# Nanobody replacements at a helical face of a UPF0102 protein

The surface covered by this nanobody was a helical stretch of the target, the loop after it and the edge of a neighbouring strand, where hydrophobic side chains lay among arginines and exposed backbone. The target was the gammaproteobacterial UPF0102 protein SAMN04488068_2930.

Target sequence: MKGADAEDRALHYLQRQGLTLVRRNFRARGGEIDLVMRERDLLVLVEVRKRSSARYGDAAESVDARKRGRIVLAARWLLMQQPALARLATRFDVIAIDGDDRINWIRAAFDAGD

Starting nanobody: EVQLVESGGGLVQPGGSLRLSCAASGRTFSSLNMGWFRQAPGQEREFVALILAIGGITDYSDSAKGRFTISRDNAKNTVYLQMNSLKPEDTGVYFCAAMDLRTFRWAYWGQGTQVTVSS

Structure prediction before any mutation:
């Protein structure tokens, strides 16, 4: 319930910025991607983070190496399932929603090899 | 790292055929997604065809479907583009590319091979 609400907010925000939804809640063995979006010729893989406390604001905007690895694994499965997406360059973004429900969109938040 | 060298371009009449080759050197060719892109003078580079590392899964641009076939030979570290029924609109420099699976970007590029289709 809480995660779905945060993802809905992130989705609507990104759509207002001109991105279109490709896939939502993509799950594969070993990984998942909250939102798969398209921005013109970019495939944008989005991790949605909602903090439970404002005390950890800076840390909430980062994605640790284990979570990055899981997103990368899911992306590989996504491309095998939908190979046309491999035409596009890929970018990994984070939507962070803070304790005041403010949205912080971090473009190119990490590379898959970090 | 991966180095890519294209060959097989040339001058051909409309309706003709060419087979492009792309020799990859470096490690892990069999784990790379491979693709062909092309660029006409003054135009942006455009996607032509791709082949994923796994399963031989392919995808084609609308202009390539039905006329071009991408294939790979992992034993020779080579990807091919068979181009049939060539049209003057196919004229351009054809680039081989490999996807960096750490970033999911077409990060490795050859220098290109010229294809000219002229009546």
């Amino acid at each position: 319930m809480k995660g779905a609400d945060a993802e809905d907010r992130a989705l609507h925000y990104l759509q207002r910025q001109g991105l279109t939804l490709v896939r939502r809640n993509f799950r594969a063995r070993g990984g998942e991607i909250d939102l798969v979006m398209r921005e013109r010729d970019l495939l944008v893989l989005v991790e949605v983070r909602k903090r439970s406390s404002a005390r950890y604001g800076d840390a909430a905007e980062s994605v640790d190496a284990r979570k990055r690895g899981r997103i990368v694994l899911a992306a590989r499965w996504l491309l095998m399932q939908q190979p046309a997406l491999a035409r596009l360059a890929t970018r990994f973004d984070v939507i962070a929603i803070d304790g005041d429900d403010r949205i912080n969109w971090i473009r190119a938040a990490f590379d898959a090899g970090d | 790292e991966v180095q890519l060298v294209e060959s097989g371009g040339g001058l051909v009449q409309p309706g003709g055929s060419l087979r492009l080759s792309c020799a990859a050197s470096g490690r892990t060719f069999s784990s790379l997604n491979m693709g062909w892109f092309r660029q006409a003078p003054g135009q942006e580079r455009e996607f032509v065809a791709l082949i994923l590392a796994i399963g031989g899964i392919t995808d084609y641009s609308d202009s390539a479907k039905g006329r071009f076939t991408i294939s790979r030979d992992n034993a020779k570290n080579t990807v091919y583009l068979q181009m049939n029924s060539l049209k003057p609109e196919d004229t351009g420099v054809y680039f081989c590319a490999a996807m960096d699976l750490r970033t999911f970007r077409w990060a490795y590029w050859g220098q290109g091979t010229q294809v000219t289709v002229s009546s």

All structures and binding changes here came from computation, not from observation. Numbering runs sequentially along each chain and follows no antibody scheme. Replacements were always in the binder, and each mutant was built on the running best and compared with it.

## 1. Gly55 and Arg105

The first mutant changed glycine 55 to phenylalanine and arginine 105 to asparagine. Gly55 in CDR2 had no steady contact, while Arg105 in CDR3 hydrogen-bonded to the backbone of target Thr90. With these replacements, the predicted interaction was essentially undisturbed, and the starting design stayed the running best.

Phe55 rested on target Met80 and Asn105 kept the bond, but binder Phe104 lost a backbone-to-backbone bond with Thr90. Gain and loss may have cancelled.

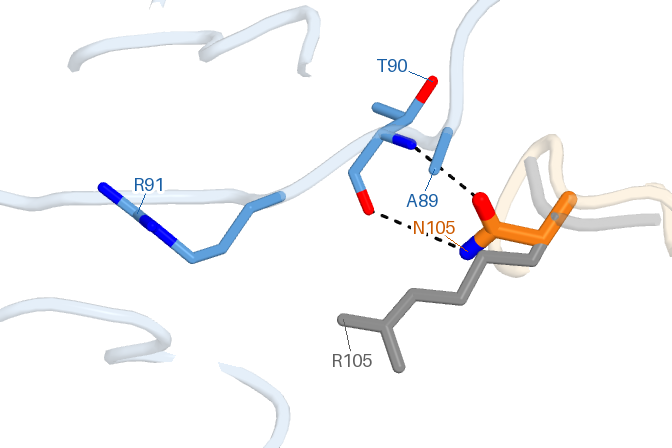
Arginine 105 to asparagine beside target Ala89, Thr90 and Arg91, with the old side chain gray, the new one orange and target residues blue. In every panel, a dashed line is a polar contact in that particular model; the text counts only contacts that most of the models share.

## 2. Met99, Thr103 and Arg105

Three CDR3 replacements came together: methionine 99 to glutamate, threonine 103 to asparagine and arginine 105 to asparagine. Met99 had touched target Ala86, Thr103 had grazed Thr90, Phe92 and Ala112, and Arg105 had bonded to Thr90. When the binder took these on, its modelled engagement was severely impaired.

No reliable pose emerged. A charge beside a nonpolar patch was one plausible cause, although Asn103 could also have contributed.

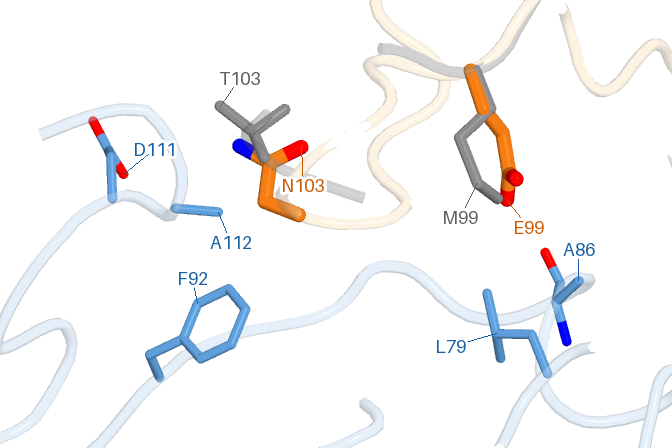
Methionine 99 to glutamate and threonine 103 to asparagine, laid onto the earlier pose near target Leu79, Ala86 and Phe92.

## 3. Ile57 and Phe104

This mutant changed isoleucine 57 to valine and phenylalanine 104 to valine. Ile57 in CDR2 had leaned on target Pro83. Phe104 had occupied a hollow lined by target Val72, Ala75, Arg76, Leu79, Thr90, Phe92 and Ala112. The pair left the binder predicted to bind far less tightly.

The complex could not be placed with confidence. Valine, short and branched close to the backbone, may have reached poorly into the hollow.

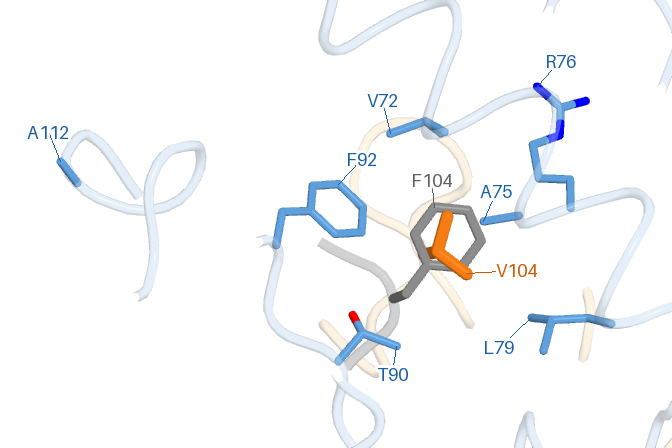
Phenylalanine 104 to valine among target Ala75, Leu79, Thr90 and Phe92.

## 4. Thr28, Phe104 and Arg105

Next came threonine 28 to isoleucine, phenylalanine 104 to leucine and arginine 105 to asparagine. Thr28 in CDR1 had no regular partner, Phe104 had filled the hollow, and Arg105 had bonded to target Thr90. Owing to these replacements, the predicted interaction was reinforced, and all three entered the running best.

Ile28 stayed clear of the target. Leu104 touched only Ala75 and Thr90, retaining a backbone bond to the latter, while Asn105 both bonded to Thr90 and nestled against it. The smaller pair perhaps fitted the strand edge better, but no single replacement could be credited.

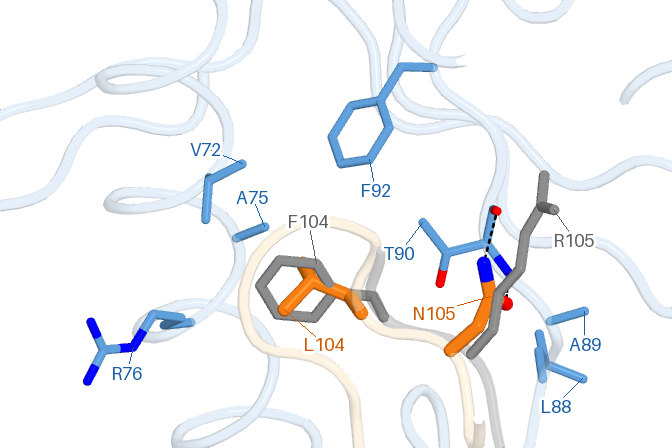
Phenylalanine 104 to leucine and arginine 105 to asparagine near target Ala75, Ala89 and Thr90.

## 5. Ser31 and Ile57

The replacements were serine 31 to aspartate and isoleucine 57 to alanine. Ser31 in CDR1 had no lasting contact, and Ile57 now touched target Met80 and Pro83. Once the binder took them on, its computed engagement was impaired.

Asp31 found no partner and Ala57 kept only Pro83. Binder Leu50 and Leu52 gained contacts, but Asp59 left target Ala84 and Leu104 stopped packing on Thr90. Uncovering Met80 with nothing to compensate may have been the cost.

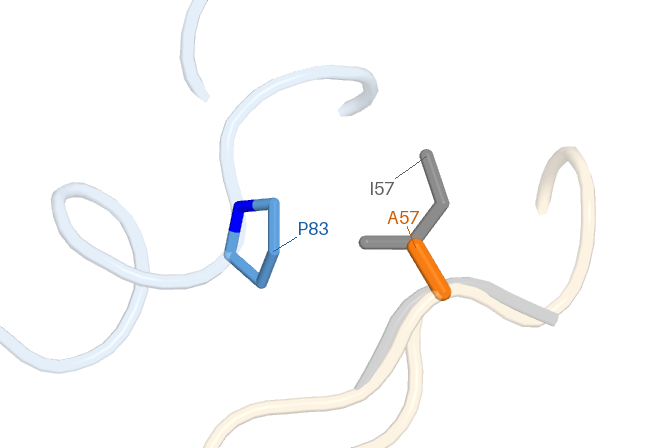
Isoleucine 57 to alanine at target Pro83, with the old binder laid onto the new pose.

## 6. Leu50 and Asp59

This CDR2 mutant changed leucine 50 to tyrosine and aspartate 59 to tyrosine. Leu50 had sat against target Ala86, while Asp59 had touched Pro83 and Ala84 and formed a salt bridge with Arg87. The modelling suggested much looser binding.

It gave no dependable pose. Tyrosine could not reproduce the charge pairing, and two large rings may have crowded the end of the helix.

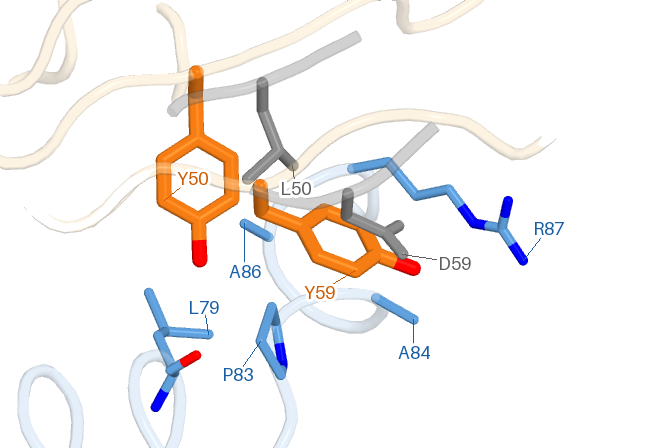
Leucine 50 to tyrosine and aspartate 59 to tyrosine near target Pro83, Ala86 and Arg87.

## 7. Asp59 and Met99

Here aspartate 59 to tyrosine accompanied methionine 99 to leucine. Asp59 had paired with target Arg87, and Met99 had touched Leu79 and Ala86. With both replacements, the predicted interaction was badly undermined.

Again the binding mode was unresolved. Since both Tyr59 mutants fared this way, the missing salt bridge was the likeliest shared cause, though it was never tested alone.

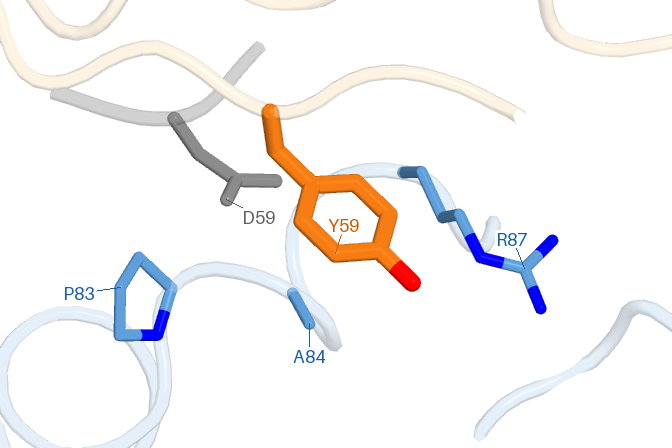
Aspartate 59 to tyrosine beside target Pro83, Ala84 and Arg87.

## 8. Arg102 and Asn105

The mutant changed arginine 102 to glutamate and asparagine 105 to proline. Arg102 in CDR3 had formed a salt bridge with target Asp114, and Asn105 had held Thr90. When the binder took on this pair, its expected engagement fell sharply.

No convincing complex formed in the model. Glutamate would repel Asp114, and proline, which donates no hydrogen bond and restricts the backbone, could have distorted the loop.

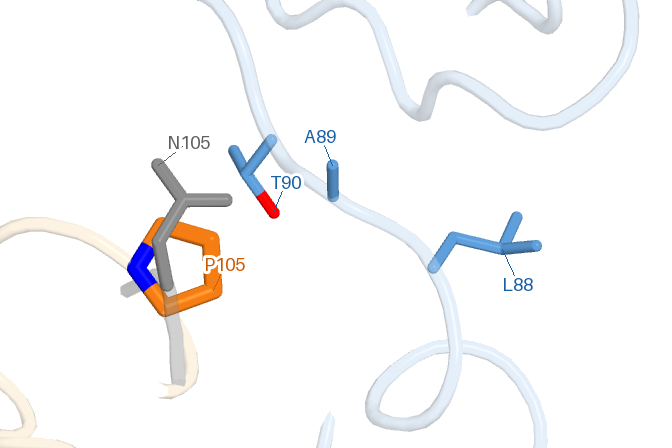
Asparagine 105 to proline, laid onto the earlier pose beside target Leu88, Ala89 and Thr90.

## 9. Ser31 and Leu101

Serine 31 to aspartate returned, now with leucine 101 to methionine. Ser31 had no steady partner, and Leu101 in CDR3 had only brushed target Val72. These left the binder predicted to bind more tightly, and the mutant became the running best.

Both new residues met target Arg76, Asp31 through a salt bridge and Met101 by packing, although binder Met99 let go of Ala86. Asp31 had been unpaired in mutant 5, so the flexible methionine may have helped position the arginine.

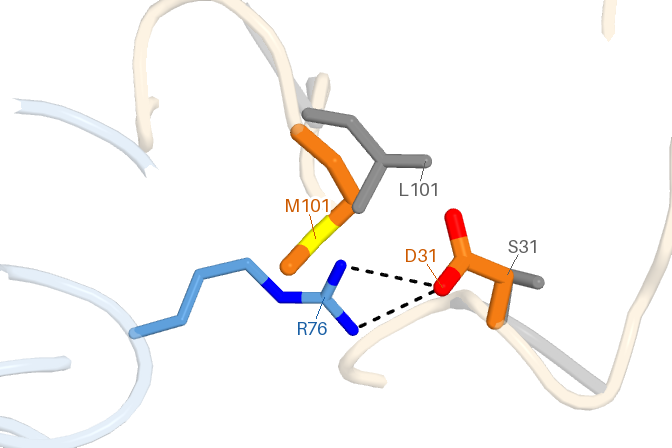
Leucine 101 to methionine and serine 31 to aspartate around target Arg76.

## 10. Gly55 and Ile57

This mutant combined glycine 55 to phenylalanine with isoleucine 57 to alanine. Gly55 had made no stable contact, while Ile57 had covered target Met80 and Pro83. Through these replacements, the computed interaction was reinforced, and both were carried forward.

Phe55 lay against target Trp77 and Met80, while Ala57 hardly reached the surface. Binder Leu52 gained Pro83, and Asp31 now bonded to Arg76 through its backbone. Neither replacement had helped in its earlier setting, so perhaps the ring took over at Met80 while alanine made room.

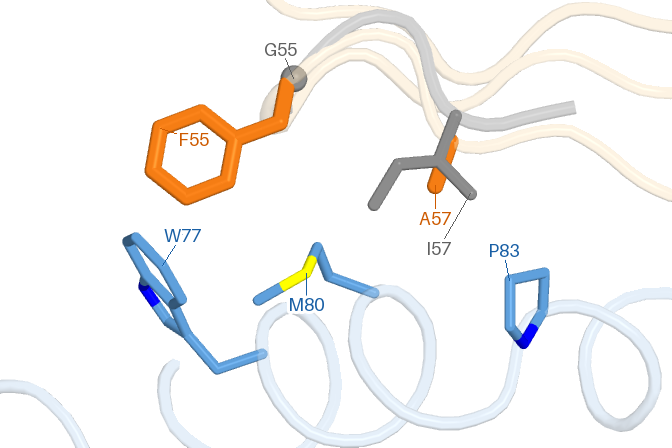
Isoleucine 57 to alanine and glycine 55 to phenylalanine near target Trp77, Met80 and Pro83.

## 11. Asp31 and Leu50

The replacements were aspartate 31 to glycine and leucine 50 to valine. Asp31 had bonded to target Arg76, and Leu50 had touched Ala86. Once the binder took them on, its predicted engagement was greatly impaired.

Gly31 lost contact and Val50 met Pro83 instead. Despite some new contacts, binder Leu52, Ile54 and Phe55 slipped off target Leu79, Arg76 and Trp77 respectively, suggesting that CDR2 had shifted along the helix.

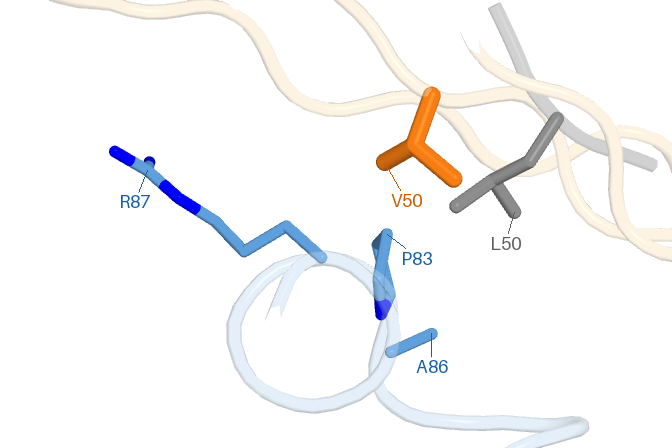
Leucine 50 to valine near target Pro83, Ala86 and Arg87.

## 12. Leu50 and Met99

This mutant changed leucine 50 to methionine and methionine 99 to glutamine. Leu50 had rested on target Ala86, while Met99 now only skimmed Leu79 and Ala86. The binder was predicted to hold the target far less tightly.

Its placement was uncertain. Leucine's shape may have mattered at 50, or a polar group may have been unwelcome at 99.

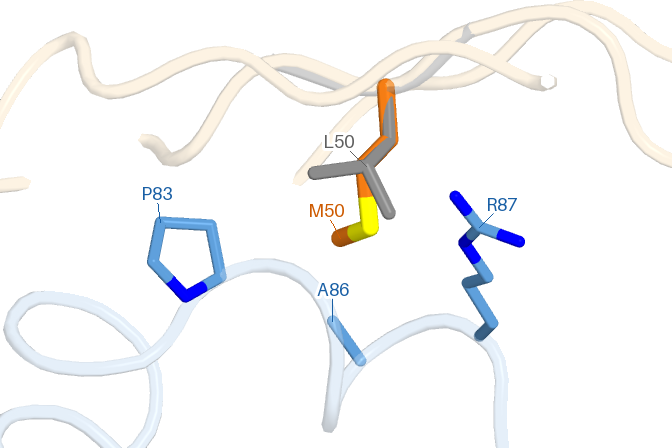
Leucine 50 to methionine, laid onto the earlier pose near target Pro83, Ala86 and Arg87.

## 13. Phe55 and Asn105

Two starting residues were restored, by phenylalanine 55 to glycine and asparagine 105 to arginine. Phe55 had covered target Trp77 and Met80, and Asn105 had held Thr90. With these reversions, the modelled interaction was undermined.

Gly55 had no partner, and Arg105 turned to a salt bridge with target Asp111. Binder Asp31 and Ile54 also lost Arg76. The new charge pair and other added contacts apparently did not repay the weaker hold on helix and strand.

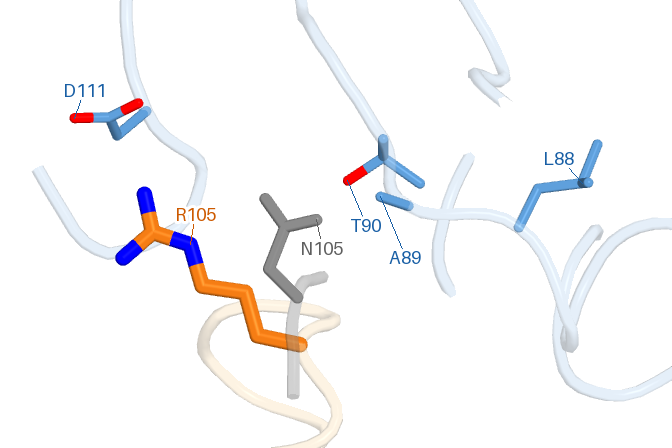
Asparagine 105 to arginine near target Thr90 and Asp111.

## 14. Thr58 and Asn105

Next were threonine 58 to valine and asparagine 105 to aspartate. Thr58 in CDR2 had grazed target Pro83, and Asn105 had bonded to the Thr90 backbone. When the binder took these on, its computed engagement was severely impaired.

Val58 remained peripheral, but Asp105 disengaged and binder Leu52 lost target Leu79 and Met80. Asparagine and arginine side chains can donate a hydrogen bond to a backbone carbonyl, whereas aspartate cannot, which probably explained much of the loss.

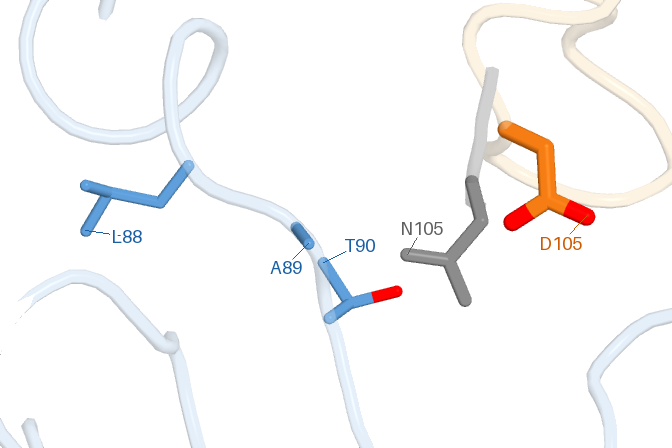
Asparagine 105 to aspartate beside target Leu88, Ala89 and Thr90.

## 15. Ile54 and Phe55

This mutant changed isoleucine 54 to arginine and phenylalanine 55 to leucine. Both CDR2 residues had lain on target Trp77 and Met80, with Ile54 also reaching Arg76. The pair left the binder predicted to bind less tightly.

Arg54 made no steady contact and Leu55 kept only Met80, although binder Met99 and Leu104 gained Leu79. The helix seemed to prefer broad hydrophobic cover, and Arg76 may have repelled the added positive charge.

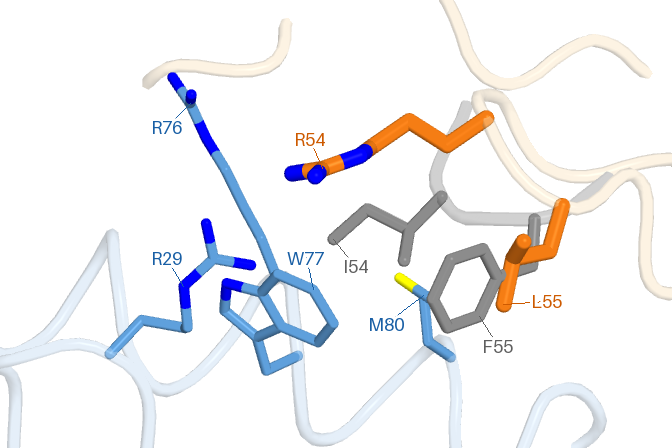
Isoleucine 54 to arginine and phenylalanine 55 to leucine near target Arg76, Trp77 and Met80.

## 16. Leu104 and Asn105

The replacements were leucine 104 to tryptophan and asparagine 105 to tyrosine. Leu104 had touched target Ala75, and both residues had packed against and bonded to Thr90. Owing to the two replacements, the predicted interaction was heavily undermined.

Trp104 filled the hollow much as phenylalanine had, but Tyr105 traded the Thr90 bond for packing on Ala89, and binder Asp31 and Met101 lost Arg76. The bulky pair may have pulled the loops out of position.

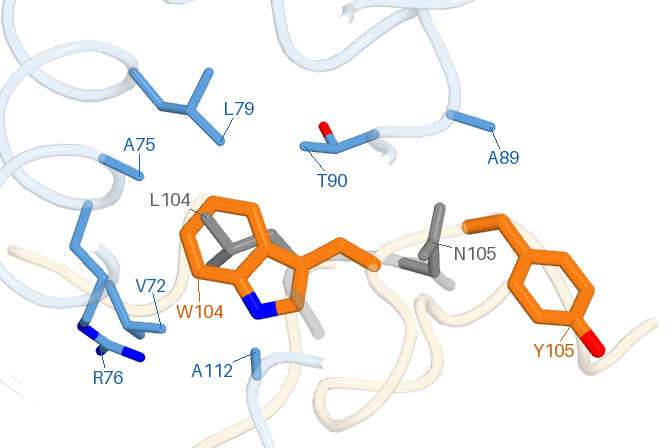
Leucine 104 to tryptophan and asparagine 105 to tyrosine near target Ala75, Leu79, Ala89 and Thr90.

## What this target wanted from a binder

The best design overall was mutant 10, which carried Ile28, Asp31, Phe55, Ala57, Met101, Leu104 and Asn105. It had a confidently modelled interface and was predicted to bind far better than the start.

Final nanobody: EVQLVESGGGLVQPGGSLRLSCAASGRIFSDLNMGWFRQAPGQEREFVALILAIFGATDYSDSAKGRFTISRDNAKNTVYLQMNSLKPEDTGVYFCAAMDMRTLNWAYWGQGTQVTVSS

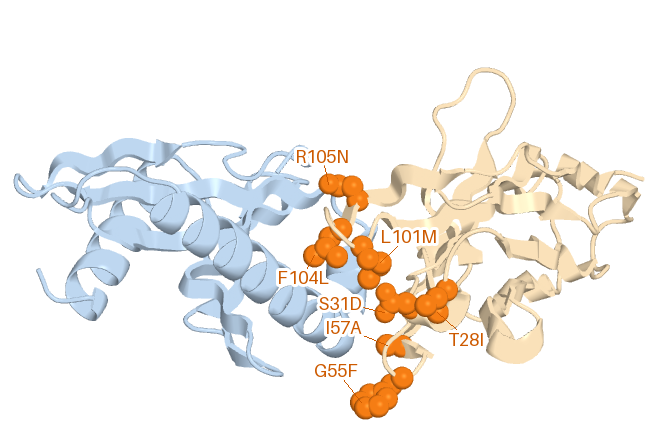
The final complex, with the target pale blue, the binder pale orange and side chains that differ from the start as orange spheres.

The predictions favored hydrophobic cover of the target helix from Arg76 to Pro83, supplied by binder Leu52, Ile54 and Phe55, with a small residue at 57 once the ring was present. They favored attending to both target arginines: Asp31 and Met101 at Arg76, and the Asp59 salt bridge at Arg87, flanked by framework Phe47 and the Tyr60 backbone. Binder Leu50 and Trp106 held target Ala86. At Thr90, they favored a medium-sized hydrophobic residue at 104 and a compact hydrogen-bond donor at 105.

Because replacements always came in groups, the warnings were less certain. The predictions disfavored mutants that replaced Leu50, Asp59 or Met99, put positive charge at 54 or negative charge at 102, used valine or tryptophan at 104, or placed proline, aspartate or tyrosine at 105. Filling the hollow more fully brought no predicted benefit when the hold on Arg76 and the bond from position 105 were lost.